Tuning a minibinder against a bacterial HMA domain

The target, from a bacterial HMA domain-containing protein: MEKITVKIEGMMCGMCEAHINDVIRRIYPKAKKLVVSRKRNEAAFVSDEPVDEETLRKSIAETGYTFVSYASEPYEKKGLFG

The starting minibinder, 73 residues long: LMEIVRLAEDGDFDEAIQRLLTAVEDAAEMMPHNPNVQEAERLDDEALRKIEEDDDRAIKRLVRRTVRLLMNA

The predicted pose of the binder on its target:
């Protein structure tokens, strides 16, 4: 599993957060723990499937919000050890 | 707001947390100095940590507490 974090600017209201949430869910319907926050300027989710930065970048650009950066890191379920 | 609590009780934590975070951010823009809203903002940070830890009980508790703060603001 990998945790994907995308930095996005231009989200000015709660509708913006819902819009980006929907965009990501349509591309990656199996995405888990998907959270979009305009206060943090980010969308983050966990995926079992390979995530394509270019696809996210293009889809987010079509919404009119600014794609700033992309990060991917390994994700482990912490369980008892946190 | 009560829809958020129902989502969390049904185990739809991703959706509940997304809606909760949005509601707190909306409240903070409307009432930035309200003590209940300021506390709700702190609980948002904790909720994001708890969802990363898969702590179901903590998530439900935080959602209910946060919604209660917003309803009383």
């Amino acid at each position: 599993m990998e945790k994907i974090t995308v930095k996005i600017e231009g989200m000015m209201c709660g509708m913006c957060e819902a819009h980006i949430n929907d965009v990501i869910r349509r591309i990656y319907p199996k995405a888990k723990k998907l959270v979009v926050s305009r206060k943090r300027n980010e969308a983050a989710f966990v995926s079992d499937e390979p995530v394509d930065e270019e696809t996210l970048r293009k889809s987010i650009a079509e919404t009119g919000y600014t794609f700033v950066s992309y990060a991917s890191e390994p994700y482990e379920k912490k369980g008892l050890f946190g | 707001l009560m829809e958020i609590v129902r989502l969390a009780e049904d185990g739809d934590f991703d959706e509940a947390i997304q809606r909760l975070l949005t509601a707190v951010e909306d409240a903070a823009e409307m009432m930035p100095h309200n003590p209940n809203v300021q506390e709700a903002e702190r609980l948002d940070d904790e909720a994001l940590r708890k969802i990363e830890e898969d702590d179901d009980r903590a998530i439900k508790r935080l959602v209910r507490r946060t919604v209660r703060l917003l309803m009383n603001a």

The site on the target spans a helix carrying Glu17, Asn21 and Arg25, a strand from Val35 to Ser37, and loops bearing the positively charged Lys33, Arg38 and Lys39. The binder faces it with its second and third helices. All structures and binding outcomes here are computed, not measured. Each mutant makes one or more swaps in the parent sequence, meaning the best binder so far, and is compared with it.

1. The swaps p.Asp14Tyr and p.Gln18Arg sit in helix 2. Binder Asp14 hydrogen-bonds to the backbone of target Lys33, and Gln18 to target Asn21 and the Val36 backbone. How does this mutant bind? Prediction: much more weakly. No reliable pose emerges. The larger side chains may disrupt those hydrogen bonds, though neither swap can be singled out.

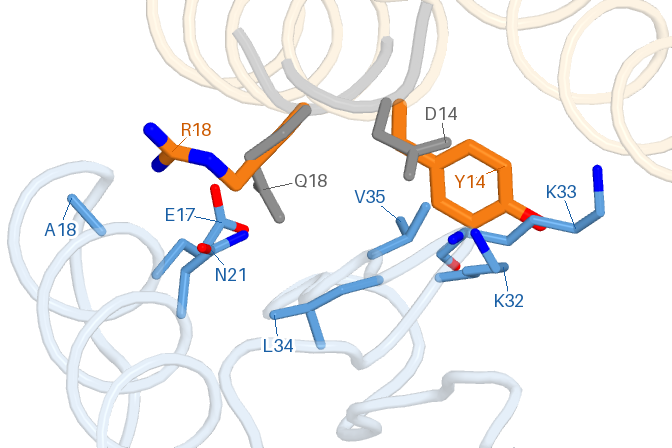
The swaps p.Asp14Tyr and p.Gln18Arg laid onto the parent's pose, with old side chains gray, new ones orange and target residues, including Asn21 and Lys33, blue. In every panel, a dashed line is a polar contact in that particular model; the description keeps to bonds found in a majority of the models.

2. Binder Ile51, in helix 3, only grazes target Lys33. What would you expect p.Ile51Trp to do to binding? Prediction: probably strengthen it. Trp51 lies against target Lys33, Leu34 and Val35, and its backbone hydrogen-bonds to Lys33. The broad ring seems to cover enough surface to outweigh packing lost by binder Asp14 and Leu48. The swap joins the parent sequence.

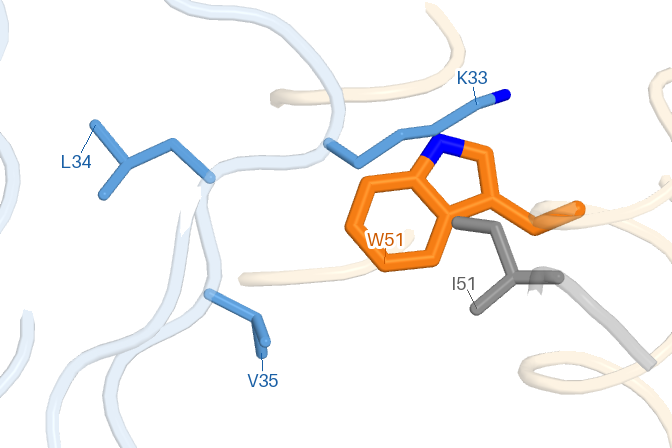
The p.Ile51Trp swap beside target Lys33, Leu34 and Val35.

3. Next, p.Trp51Leu replaces that ring, while p.Asp54Glu lengthens a loop residue salt-bridged to target Lys33 and Lys77. Is the effect on affinity enhancing, neutral or detrimental? Prediction: detrimental. Binder Leu51 packs only against target Lys33, and Glu54 keeps just the Lys33 bridge. Lost ring coverage is a plausible cause, despite contacts regained by binder Leu48 and Glu52, but either swap could contribute.

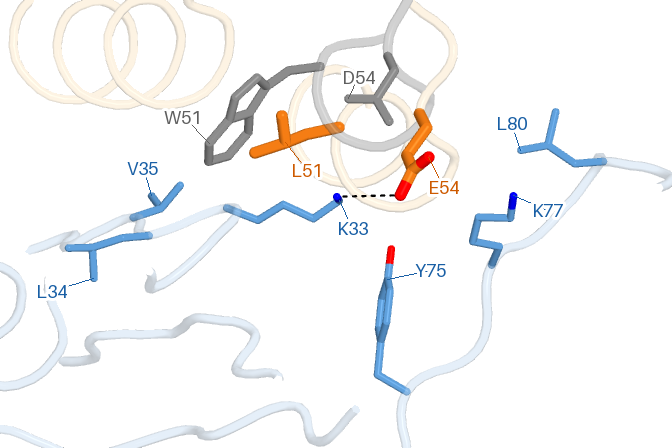
The swaps p.Trp51Leu and p.Asp54Glu near target Lys33, Leu34, Val35 and Lys77.

4. This mutant combines p.Glu29Ala, p.Asp45Phe and p.Glu52Pro. Binder Glu29 forms a salt bridge with target Arg38, while Asp45 brushes target Arg40 and Glu52 brushes target Lys33, Tyr75 and Lys77. How does it bind relative to the parent sequence? Prediction: more weakly. Phe45 rests against target Arg40, but the Glu29 bridge disappears and binder Trp51 and Asp54 lose contacts. Proline may also distort helix 3.

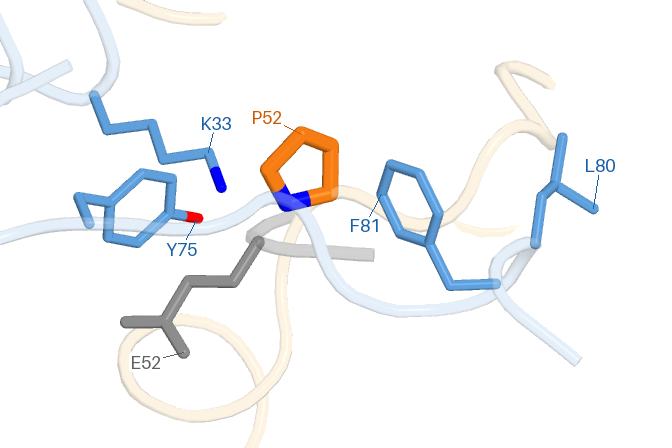
The p.Glu52Pro swap with target Lys33, Tyr75, Leu80 and Phe81.

5. Binder Asp45, in helix 3, makes only glancing contact with target Arg40. What, if anything, does p.Asp45Glu do to binding? Prediction: it probably strengthens it. Glu45 still hardly reaches that arginine, and binder Trp51 loses its packing with target Leu34, so the contacts do not explain the gain. The swap is carried forward.

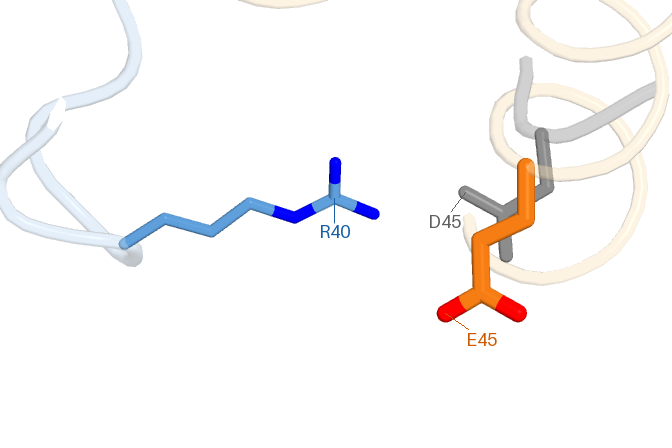
The p.Asp45Glu swap beside target Arg40.

6. Now come p.Asp14Phe, p.Gln18Trp and p.Glu53Asp. Binder Asp14 and Gln18 hydrogen-bond to the target's backbone, Gln18 also to target Asn21, and Glu53 has no lasting contact. Do these swaps enhance affinity, leave it alone or harm it? Prediction: they harm it severely. The binder cannot be placed with confidence, perhaps because bulky rings fit poorly where polar groups met the backbone.

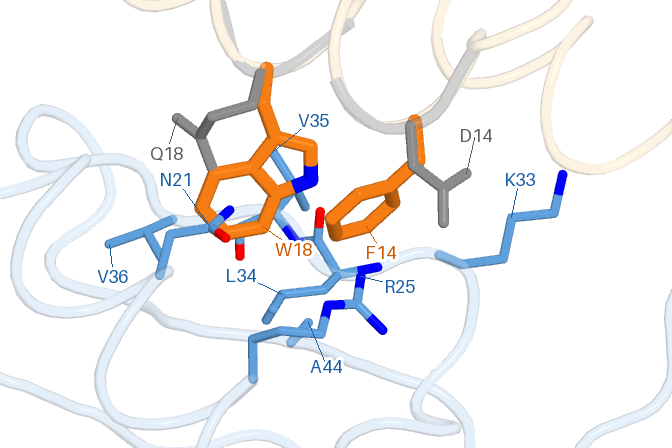
The swaps p.Asp14Phe and p.Gln18Trp laid onto the parent's pose near target Asn21, Arg25, Lys33 and Val36.

7. Consider p.Gln18Thr, p.Glu41Phe and p.Glu52Arg. Binder Gln18 links target Asn21 and Val36, Glu41 pairs with target Lys39, and Glu52 skims target Lys33 and Tyr75. How tightly does this mutant bind? Prediction: far less tightly than the parent sequence. Its pose is uncertain. Shorter reach, a missing salt bridge and added positive charge near lysines could all play a part.

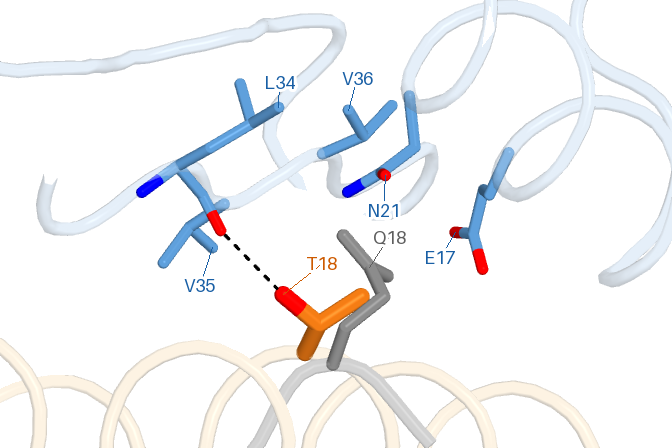
The p.Gln18Thr swap with target Asn21, Val35 and Val36.

8. Binder Glu25, in helix 2, forms a salt bridge with target Arg38 and hydrogen-bonds to Ser37 and the Lys39 backbone, but sits near the target's like-charged Glu17. What should p.Glu25Lys do to binding? Prediction: weaken it greatly. Lys25 keeps only packing against target Arg38, and binder Leu21 and Glu41 lose contacts too. Matching the positive loop apparently matters more than relieving repulsion from Glu17.

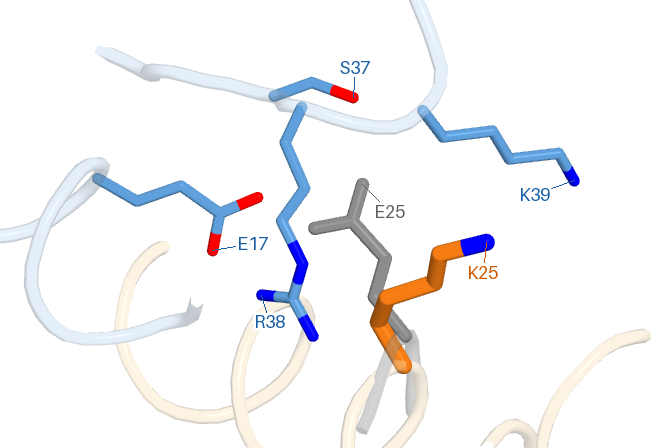
The p.Glu25Lys swap among target Glu17, Ser37, Arg38 and Lys39.

9. Binder Thr66, in helix 4, has no stable contact with the target. Is p.Thr66Ile enhancing, neutral or detrimental? Prediction: detrimental. Ile66 does not engage the target either, and binder Gln18 and Trp51 actually gain packing, so the contacts leave this result unexplained.

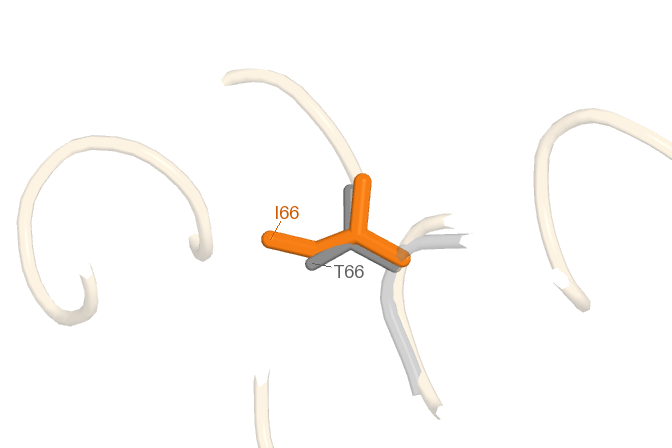
The p.Thr66Ile swap, with no target residue close enough to draw.

10. Here p.Asp14Asn, p.Asp26Pro and p.Asp54Glu arrive together. Binder Asp14 bonds to the backbone of target Lys33, while Asp26 and Asp54 form salt bridges with target Arg38 and Lys33, respectively. How does binding compare with the parent sequence? Prediction: it is much weaker. No dependable pose is found. Proline within helix 2 is a suspect, since it removes a charge and interrupts helical hydrogen bonding, but its effect is not isolated.

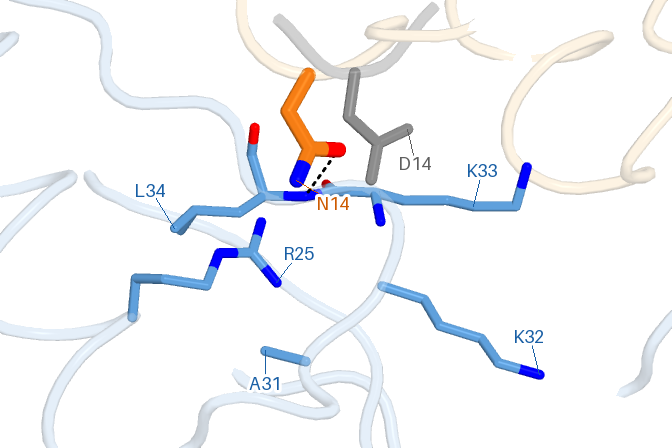
The p.Asp14Asn swap near target Arg25, Lys32 and Lys33.

11. The swaps p.Gln18Asp and p.Glu25Tyr alter, respectively, the partner of target Asn21 and Val36 and the partner of target Ser37, Arg38 and Lys39. What would you expect of binding strength? Prediction: a steep drop. The binder has no trustworthy placement. Aspartate lacks glutamine's hydrogen-bond donor and tyrosine lacks glutamate's charge, so both sets of contacts may suffer.

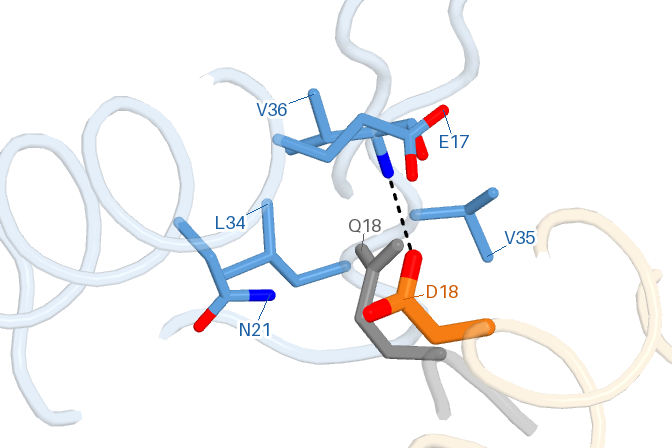
The p.Gln18Asp swap with target Glu17, Asn21 and Val36.

12. Binder Leu21, in helix 2, leans on target Ser37. How would you classify the effect of p.Leu21Asn on affinity? Prediction: detrimental. The new asparagine only brushes target Glu17, Val36, Ser37 and Arg40. Leucine probably fills this space better, without the cost of stripping water from a polar amide.

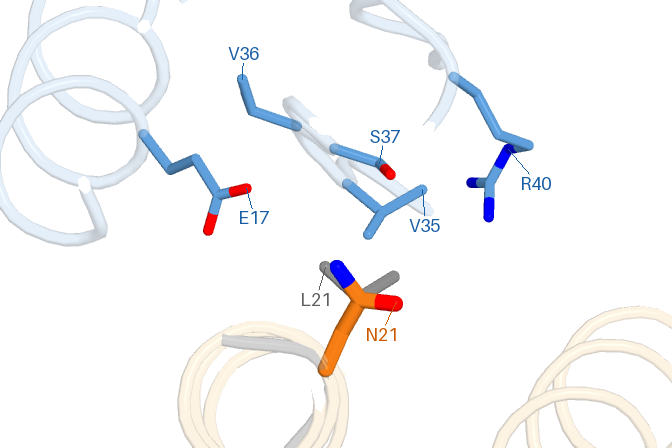
The p.Leu21Asn swap near target Glu17, Val36, Ser37 and Arg40.

13. Binder Gln18 lies against target Val35 and Val36 while hydrogen-bonding to Asn21 and the Val36 backbone. How does a mutant with only p.Gln18Leu bind? Prediction: far more weakly. This single swap leaves no convincing pose. Leucine is similar in size but its side chain cannot hydrogen-bond, suggesting that the amide anchors the binder between the target's helix and strand.

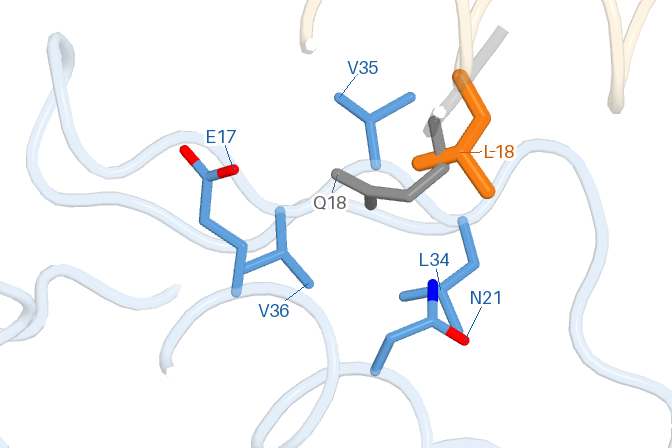
The p.Gln18Leu swap beside target Asn21, Val35 and Val36.

14. Binder Glu29 shares target Arg38 with its helix 2 neighbors Glu25 and Asp26. What does p.Glu29Ala do to binding by itself? Prediction: it probably weakens it. Ala29 makes no lasting contact, and the other contacts hold. The lost salt bridge seems useful even with other acids nearby, and may account for part of mutant 4's decline.

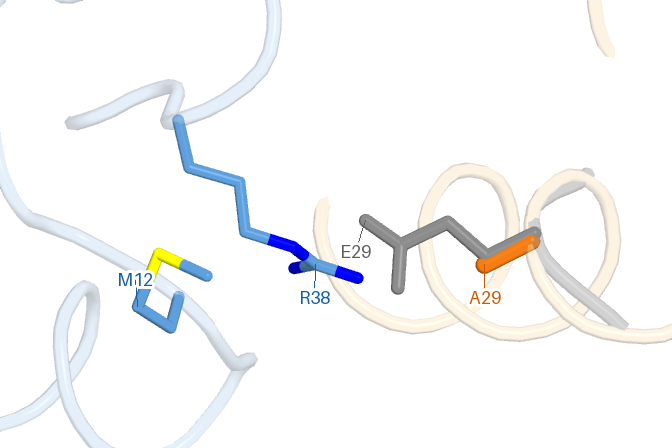
The p.Glu29Ala swap with target Met12 and Arg38.

15. The swaps p.Leu1Met and p.Lys60Arg change the binder's N-terminus and helix 4, where neither old residue steadily touches the target. Is the pair enhancing, neutral or detrimental? Prediction: enhancing. The new residues also stay off the interface. Binder Trp51 regains packing with target Leu34, while Glu25 loses its hydrogen bond to target Lys39, which offers no clear explanation. Both swaps enter the parent sequence.

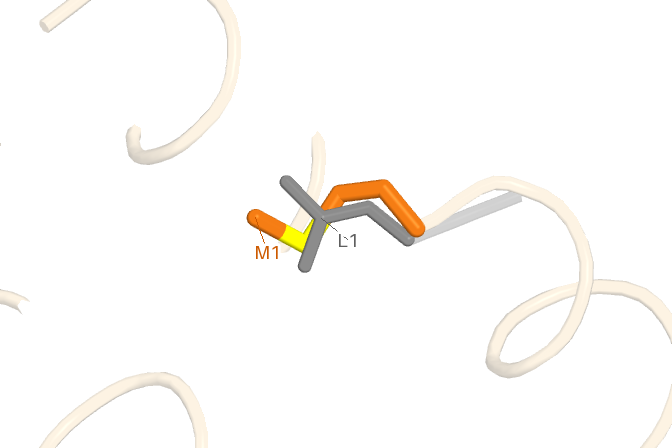
The p.Leu1Met swap, with no target residue in drawing range.

16. This mutant carries p.Gln18Leu, p.Glu29Trp and p.Asp54Tyr. The old residues supply hydrogen bonds to target Asn21 and Val36 and salt bridges to target Arg38 and Lys33. How does it bind? Prediction: much more weakly than the parent sequence. Its position on the target is unresolved. As mutant 13 suggests, losing Gln18 could be enough.

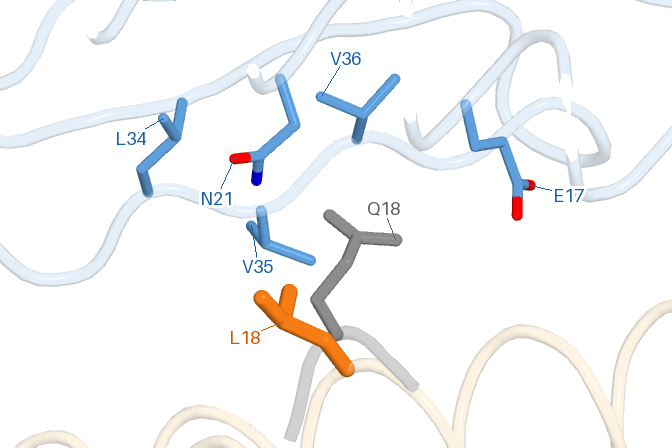
The p.Gln18Leu swap near target Glu17, Asn21 and Val36.

17. Binder Glu25 engages target Ser37, Arg38 and Lys39, and Asp54 pairs with target Lys33. What might p.Glu25Gly and p.Asp54Asn do to binding? Prediction: probably weaken it. Gly25 hydrogen-bonds to target Arg38 through its backbone, and Asn54 to target Lys33, but both salt bridges vanish, as do those of binder Asp14 and Glu41. Lost charge pairing is a likely cause, and glycine may loosen the helix.

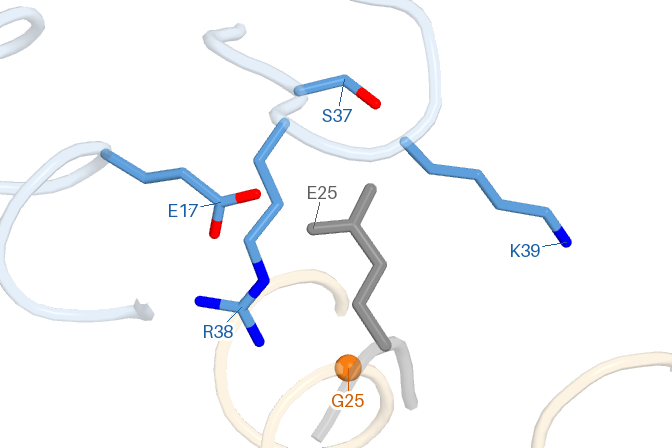
The p.Glu25Gly swap among target Glu17, Ser37, Arg38 and Lys39.

18. Binder Val63, in helix 4, has no regular partner on the target. Does p.Val63Thr help affinity, hurt it or neither? Prediction: roughly neutral. Thr63 also stays clear of the target, and its similar branched shape is presumably tolerated. The parent sequence keeps valine.

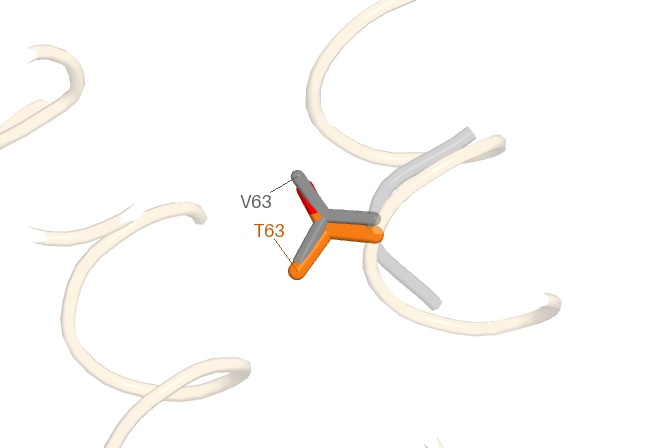
The p.Val63Thr swap, with no target residue near enough to show.

19. The swaps p.Glu3Phe, p.Asp44Asn and p.Ile59Val fall in binder helices 1, 3 and 4, at positions without sustained target contact. How does this mutant bind? Prediction: more tightly than the parent sequence. None of the new residues gains a steady contact, so any benefit is presumably indirect and cannot be assigned to one swap. All three are kept.

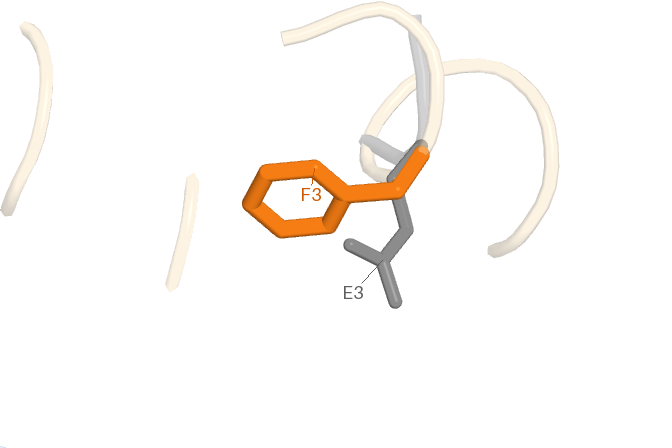
The p.Glu3Phe swap, with no target residue close enough to appear.

Mutant 19 is the best design overall, predicted to bind far better than the start and with a confidently modelled interface. It carries p.Leu1Met, p.Glu3Phe, p.Asp44Asn, p.Asp45Glu, p.Ile51Trp, p.Ile59Val and p.Lys60Arg.

Its sequence: MMFIVRLAEDGDFDEAIQRLLTAVEDAAEMMPHNPNVQEAERLNEEALRKWEEDDDRAVRRLVRRTVRLLMNA

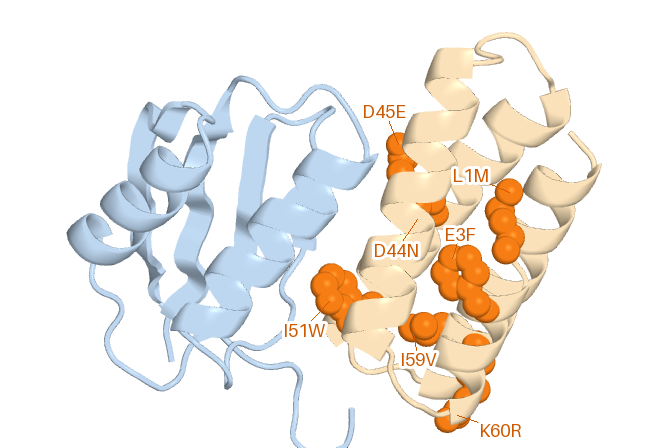
The whole final complex, with the target pale blue, the binder pale orange and side chains that differ from the start as orange spheres.

For this target, the predictions favor a binder whose helix 2 presents Gln18 to target Asn21 and the Val36 backbone, with a nonpolar Leu21 against target Ser37. They favor acids facing the target's positive residues: Glu25, Asp26 and Glu29 around target Arg38, Asp14 at target Arg25, Glu41 at target Lys39 and Asp54 at target Lys33. Of these acids, only Glu25 and Glu29 are tested singly. Binder Thr22 hydrogen-bonds to target Glu17 but is never varied. On helix 3, the preference is for a broad aromatic Trp51 over target Lys33 and Val35, and for glutamate over aspartate at position 45.

The predictions argue most strongly against replacing binder Gln18 or putting a positive charge at position 25. They also disfavor a small polar residue at 21, losing the acid at 29 and, less conclusively, proline in the contacting helices. Swaps away from the interface can shift predicted binding either way, so each needs checking.